Designing an antibody against a fungal EthD domain protein

A lysine on one of the target's helices is held by three backbone hydrogen bonds from the starting antibody, with a hydrophobic patch beside it. The target is an EthD domain-containing protein from Asterophora parasitica, and the binder is an antibody Fv. All structures and binding effects described here are computed, not measured.

Target sequence: MSTEGRTDRVRLLYFLKRNPKISKEEFAHHWINIATPIYTSLDIVKRNNITAQLTVSNDNVVGAHASGFPSSDWDGVATIEGPSFEKIFESLLSDEYKSLVGIEMPKFLDPSKSQILPLNVIAVAE

Starting design: VH: QVQLVQSGGGVVQPGRSLKLSCLASGYNIEYYPANWVKQRPGRGLEWIGRIIPILNKTHYNQDFKDRFTISRDKSKNTLYLQMNSLRPEDTAVYYCARNQWFYIADWGQGTLVTVSS VL: DIQMTQSPSTLSASVGDRVTITCKASENVYNYLSWYQQKPGKAPKLLIYGIDMLHTGVPSRFSGSGSGTDFTLTISSLQPDDFATYYCGQSLEDPVTFGQGTKVEVK

Numbering runs sequentially along each chain. Binder residues carry VH or VL, and unprefixed residues, such as that lysine, Lys98, belong to the target. Each trial is compared with the template, the best design so far.

VL Tyr32 hydrogen-bonds to the Lys98 backbone and lies against Lys98, Gly102 and Ile103. What does VL Tyr32Arg do? Computed binding goes down sharply. Arginine keeps the hydrogen bond but loses Gly102 and Ile103, and its positive charge near Lys98 probably adds repulsion.

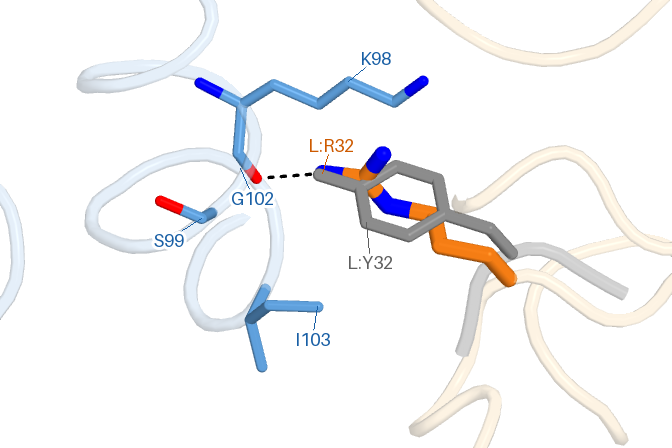
VL Tyr32Arg beside Lys98, Gly102 and Ile103, with the old side chain gray, the new one orange and target residues blue. Only one of the repeated predictions is pictured each time, with dashes for its possible hydrogen bonds; the text counts only contacts that most of the models share.

VH Trp101 touches Tyr97, Gly102, Met105, Pro106 and Pro111. How does VH Trp101Met fare? It outperforms in silico and becomes the template. Methionine touches only Met105 and Pro111, but VL Tyr32 gains a hydrogen bond to the Ile103 backbone, and VL Thr56 one to Ser112. A slimmer, flexible hydrophobic side chain may let its neighbors settle closer.

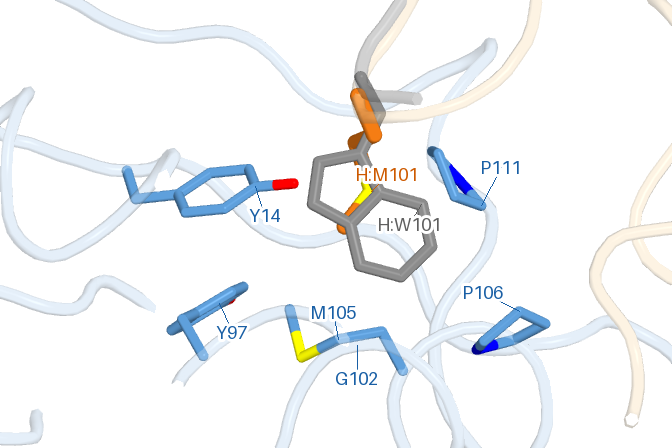
VH Trp101Met near Tyr97, Met105 and Pro111.

What comes of VH Tyr31Trp + VH Ile54Thr + VH Tyr103Leu + VL Tyr32Phe? VH Tyr31 touches Phe89, Ile116 and Pro118, VH Ile54 covers Phe85, Glu86 and Phe89, VH Tyr103 grazes Pro106, and VL Tyr32 bonds to the helix backbone. The modelled interface deteriorates. Tryptophan trades Ile116 for Phe85, threonine loses Phe85, and leucine grazes Pro111. Phenylalanine, lacking a hydroxyl, loses both backbone bonds, a plausible cost that this trial does not isolate.

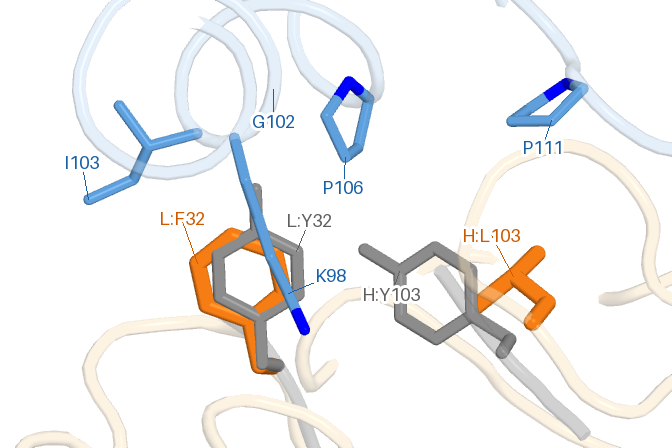
VL Tyr32Phe and VH Tyr103Leu near Lys98, Ile103, Pro106 and Pro111.

VH Phe102 rests against Leu93, Tyr97 and Lys98. What happens with VH Phe102Val? The edit is predicted to impair binding severely, and the complex cannot be modelled with confidence. Valine may be too short to span these residues.

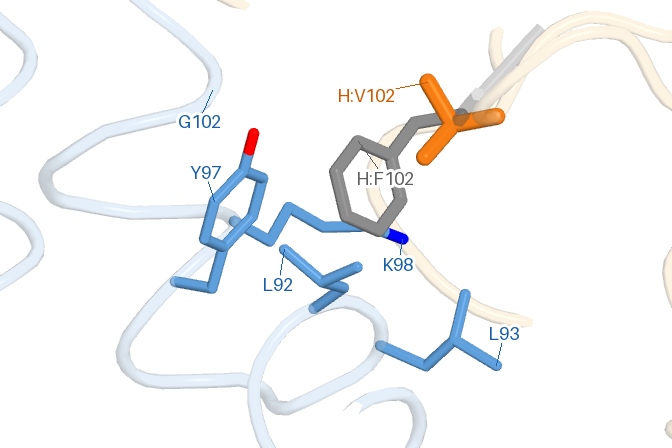
VH Phe102Val beside Leu93, Tyr97 and Lys98.

VL His55 brushes Ser112, and VL Leu92 makes a backbone hydrogen bond to Lys98. What follows from VL His55Tyr + VL Leu92Asn? Computed binding goes up, and both edits enter the template. Tyrosine sits more fully against Ser112, and asparagine keeps the backbone bond, while VH Gln100 and VL Thr56 loosen their hold on Ser112. The larger ring may help, but the credit cannot be divided.

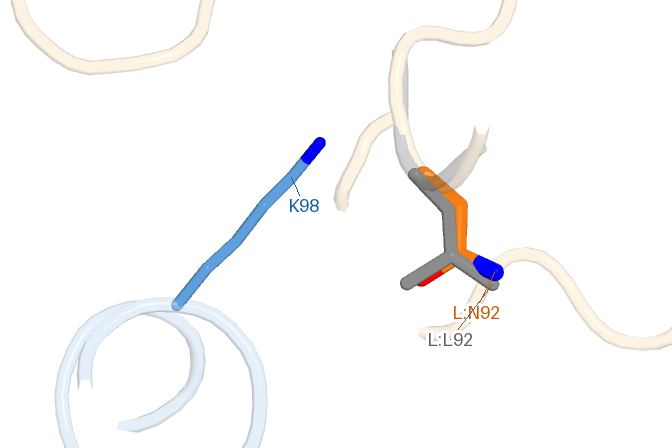
VL Leu92Asn beside Lys98.

VH Tyr31 now touches Phe89 and Pro118. How does VH Tyr31His compare? It underperforms in silico. Histidine touches Ile116 and Pro118 but loses Phe89, and VL Tyr49 loses a hydrogen bond to the Ser112 backbone. The smaller, more polar ring probably suits this hydrophobic patch less well.

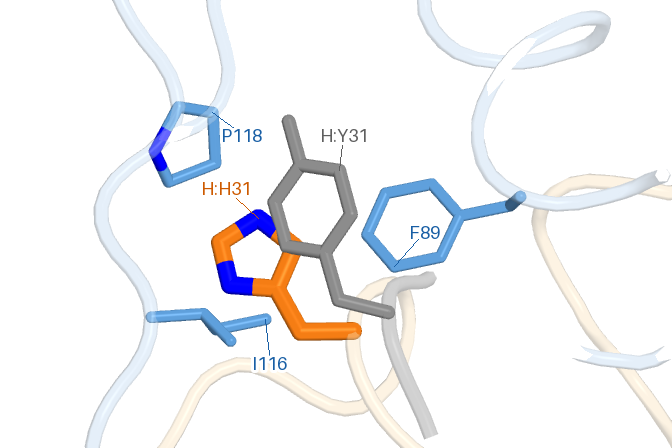
VH Tyr31His near Phe89, Ile116 and Pro118.

What about VH Ile54Leu + VH Phe102Leu + VL Asn31Ser + VL Glu93Leu? The VH residues cover the Phe89 and Tyr97 areas respectively, VL Asn31 bonds to the Ile103 backbone, and VL Glu93 skims Lys98. The modelled interface deteriorates greatly, leaving no reliable pose. Losing the VH Phe102 ring is a suspect, given the valine result, but any of the edits could contribute.

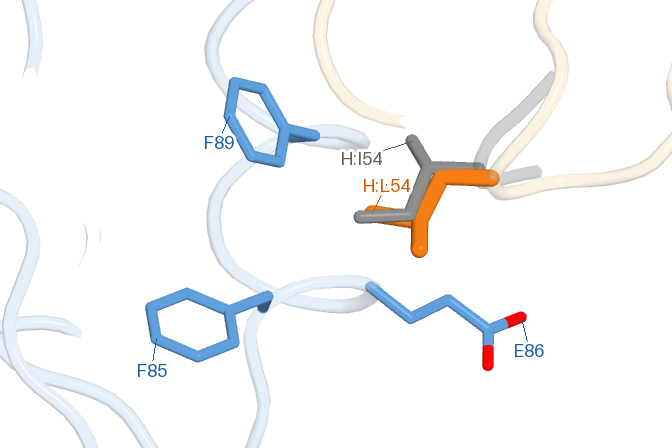
VH Ile54Leu beside Phe85, Glu86 and Phe89.

VH Met101 touches Met105 and Pro111, and VH Phe102 spans Leu93, Tyr97 and Lys98. What is the effect of VH Met101Glu + VH Phe102Asp? Computed binding drops steeply, and the pose shifts. Glutamate hydrogen-bonds to Tyr14 but loses Met105, while aspartate only grazes Lys98. Stripping water from two charges on a largely nonpolar surface probably costs more than the new bond returns.

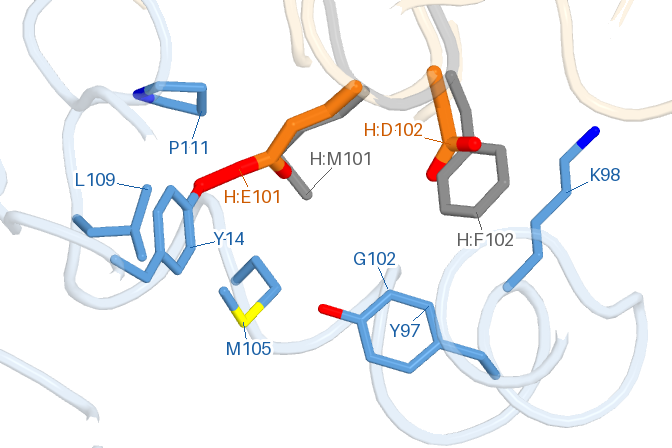
VH Met101Glu + VH Phe102Asp near Tyr14, Tyr97, Lys98 and Met105.

With VH Phe102 still against Leu93, Tyr97 and Lys98, what does VH Phe102Val do on the current template? Again it underperforms badly in silico. This time there is a pose to read: valine reaches only Lys98, suggesting that the ring's contact with Leu93 and Tyr97 matters.

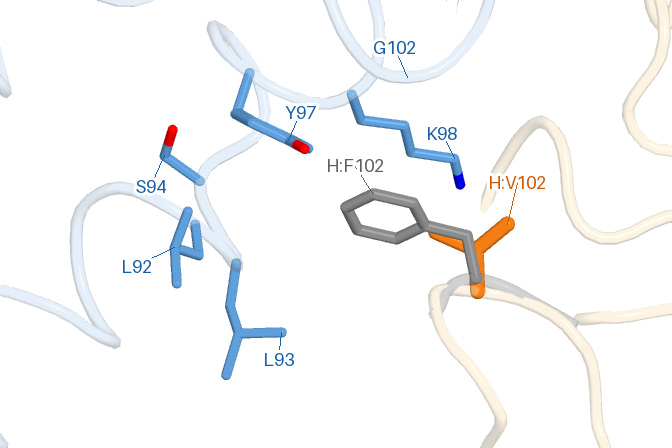
VH Phe102Val near Leu93, Tyr97 and Lys98.

How does VH Tyr31Glu + VH Leu55Asp + VL Tyr55Leu + VL Ser91His fare? VH Tyr31 touches Phe89 and Pro118, VH Leu55 meets Glu86 and Glu90, VL Tyr55 covers Ser112, and VL Ser91 bonds to Lys98 through its backbone. The set is predicted to impair binding heavily, and no dependable pose emerges. An acid facing two glutamates and another on a hydrophobic patch are plausible causes, though neither is tested alone.

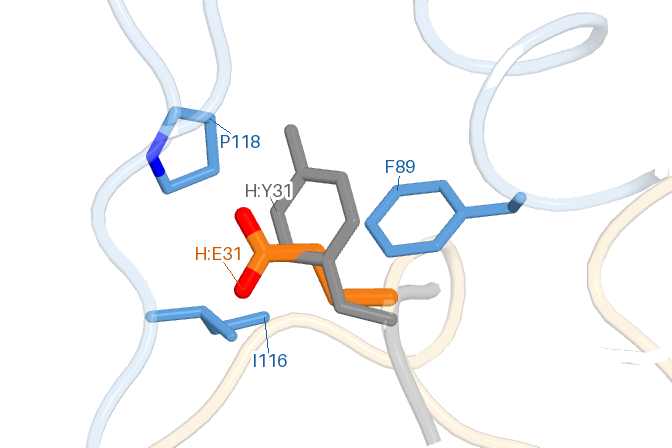
VH Tyr31Glu near Phe89, Ile116 and Pro118.

What results from VH Ile52Val + VL Tyr32Gly + VL Leu54Phe + VL Glu93Phe? VL Tyr32 holds Lys98, Gly102 and Ile103, while the other three lightly touch Leu93, Ser112 and Lys98 respectively. Computed binding falls a long way. Glycine and VL Phe93 make no lasting contact, and the other two remain marginal. Removing the tyrosine side chain is the likeliest cause.

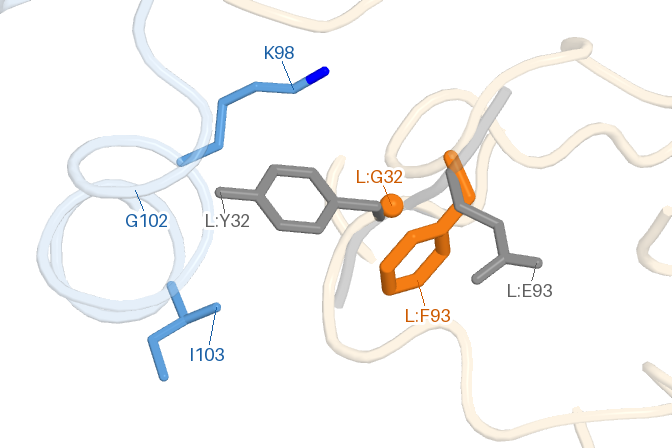
VL Tyr32Gly and VL Glu93Phe near Lys98, Gly102 and Ile103.

VL Val29 has no steady contact with the target. What does VL Val29Ile do? Computed binding is essentially unchanged, and the template stays. Isoleucine also remains out of contact, which probably explains the indifference.

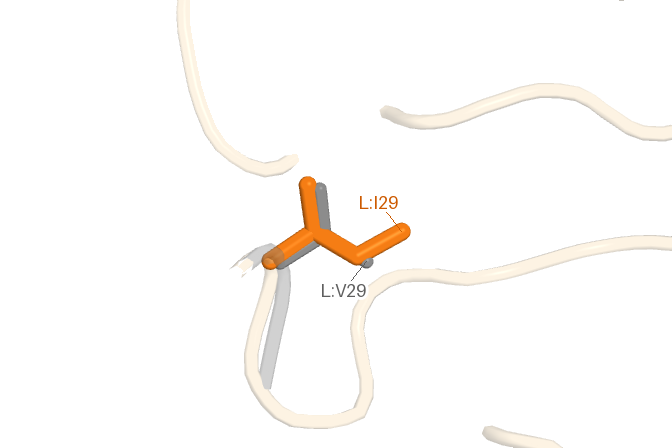
VL Val29Ile, with no target residue close enough to draw.

What happens with VH Tyr32His + VH Met101Trp + VL Asn31Ser + VL Asn92Phe? VH Tyr32 touches Ile116, VH Met101 meets Met105 and Pro111, and the VL asparagines bond to Ile103 and Lys98 respectively. The combination underperforms in silico. Histidine loses Ile116 and serine loses its hydrogen bond, while phenylalanine keeps the Lys98 bond and adds Ser99. Tryptophan regains its broad contacts, but VL Tyr32 lets go of Ile103. This mirrors the earlier methionine edit and may reflect crowding.

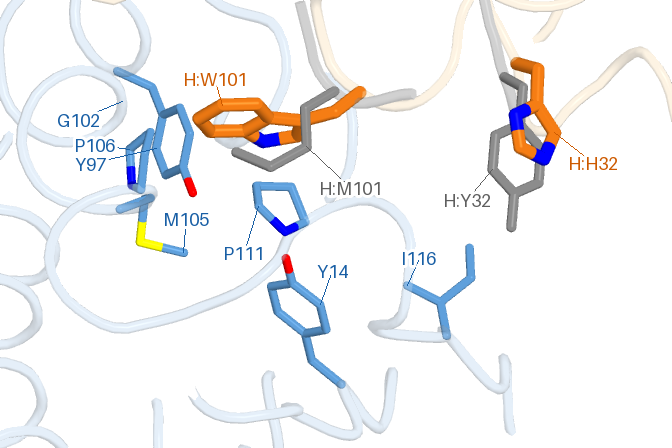
VH Met101Trp and VH Tyr32His near Tyr97, Met105, Pro111 and Ile116.

How does VH Ile52Phe + VH Ile54Leu + VH Leu55Phe + VL Tyr32Phe compare? The VH residues line the stretch from Phe85 to Leu93, and VL Tyr32 bonds to the Lys98 and Ile103 backbone. The modelled interface deteriorates. VH Phe52 rests on Leu93, but VH Pro33 and VH Phe102 lose that contact. VH Leu54 loses Glu86, and VH Phe55 loses Glu90. VL Phe32 keeps its packing without the hydrogen bonds, so the missing hydroxyl is again a suspect.

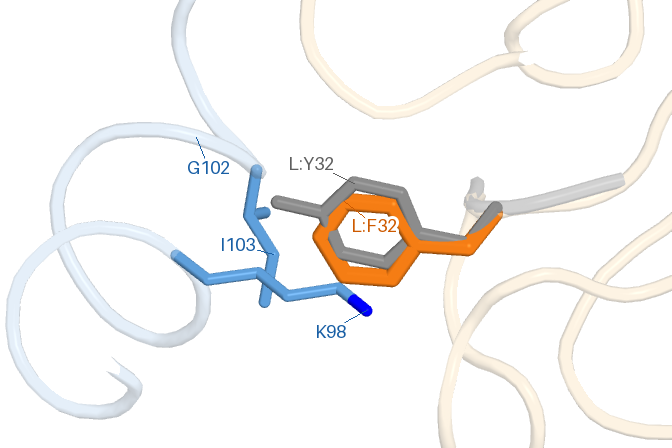
VL Tyr32Phe beside Lys98, Gly102 and Ile103.

VL Tyr32 grips Lys98, Gly102 and Ile103, while VL Thr56 brushes Ser112 and Lys113. What comes of VL Tyr32Asn + VL Thr56Ile? The pair is predicted to impair binding greatly. Isoleucine stays peripheral, and asparagine only skims Lys98. It can form hydrogen bonds but is probably too short to reach the tyrosine's partners.

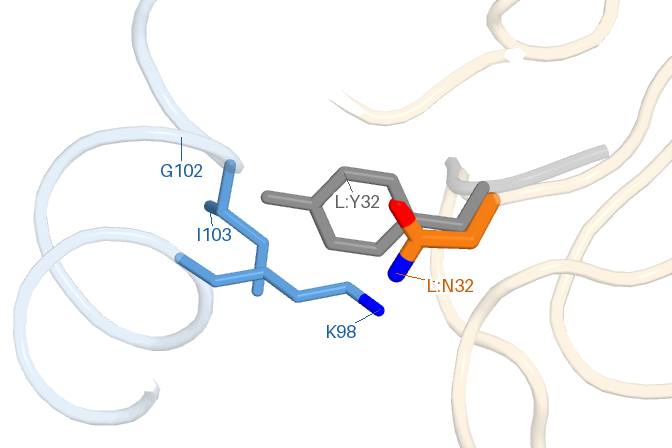
VL Tyr32Asn near Lys98, Gly102 and Ile103.

What follows from VH Asn28Asp + VH Gln100Leu + VL Tyr30Lys + VL Met53Glu? VH Asn28 has no steady contact, VH Gln100 grazes Pro111 and Ser112, VL Tyr30 grazes Ile103, and VL Met53 touches Asn19 and Asp110. The modelled interface improves, and all four enter the template. Aspartate stays out of contact, leucine settles against Pro111 and Ser112, and lysine hydrogen-bonds to Ser99 while touching Ile103. Glutamate bonds to Asn19, forms a salt bridge with Lys21 and touches Pro106. These gains apparently outweigh the hydrogen bonds VL Tyr49 loses to Asp110 and Ser112, but no single edit can be credited.

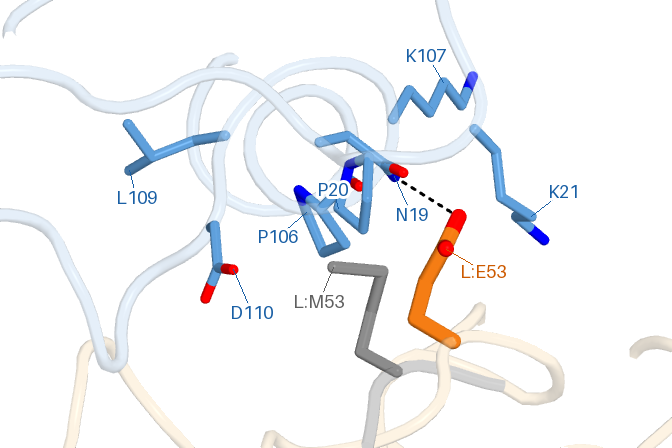
VL Met53Glu near Asn19, Lys21, Pro106 and Asp110.

This design is the best overall. It carries VH Asn28Asp + VH Gln100Leu + VH Trp101Met + VL Tyr30Lys + VL Met53Glu + VL His55Tyr + VL Leu92Asn, far outperforms the start in silico and has a confidently predicted interface.

Final design: VH: QVQLVQSGGGVVQPGRSLKLSCLASGYDIEYYPANWVKQRPGRGLEWIGRIIPILNKTHYNQDFKDRFTISRDKSKNTLYLQMNSLRPEDTAVYYCARNLMFYIADWGQGTLVTVSS VL: DIQMTQSPSTLSASVGDRVTITCKASENVKNYLSWYQQKPGKAPKLLIYGIDELYTGVPSRFSGSGSGTDFTLTISSLQPDDFATYYCGQSNEDPVTFGQGTKVEVK

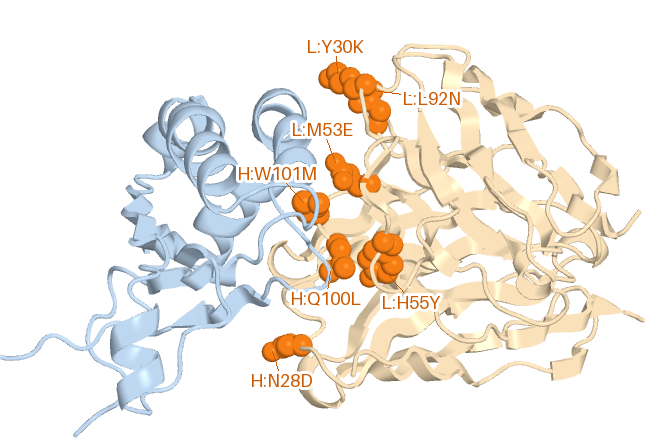
The final complex, with the target pale blue, the binder pale orange and side chains that differ from the start as orange spheres.

The predictions favor two aromatic anchors: VH Phe102 across Leu93, Tyr97 and Lys98, and VL Tyr32, which combines packing with hydrogen bonds to the helix backbone. They prefer flexible methionine to tryptophan at VH position 101, even though it touches less, and tyrosine to histidine at VH position 31, against Phe89. With less certainty, since these edits came in groups, they favor leucine at VH position 100, tyrosine at VL position 55, lysine at VL position 30 near Ser99, and glutamate at VL position 53 near Lys21. They argue against shrinking either anchor, putting a positive charge at VL position 32 beside Lys98, or placing acids on the hydrophobic surface.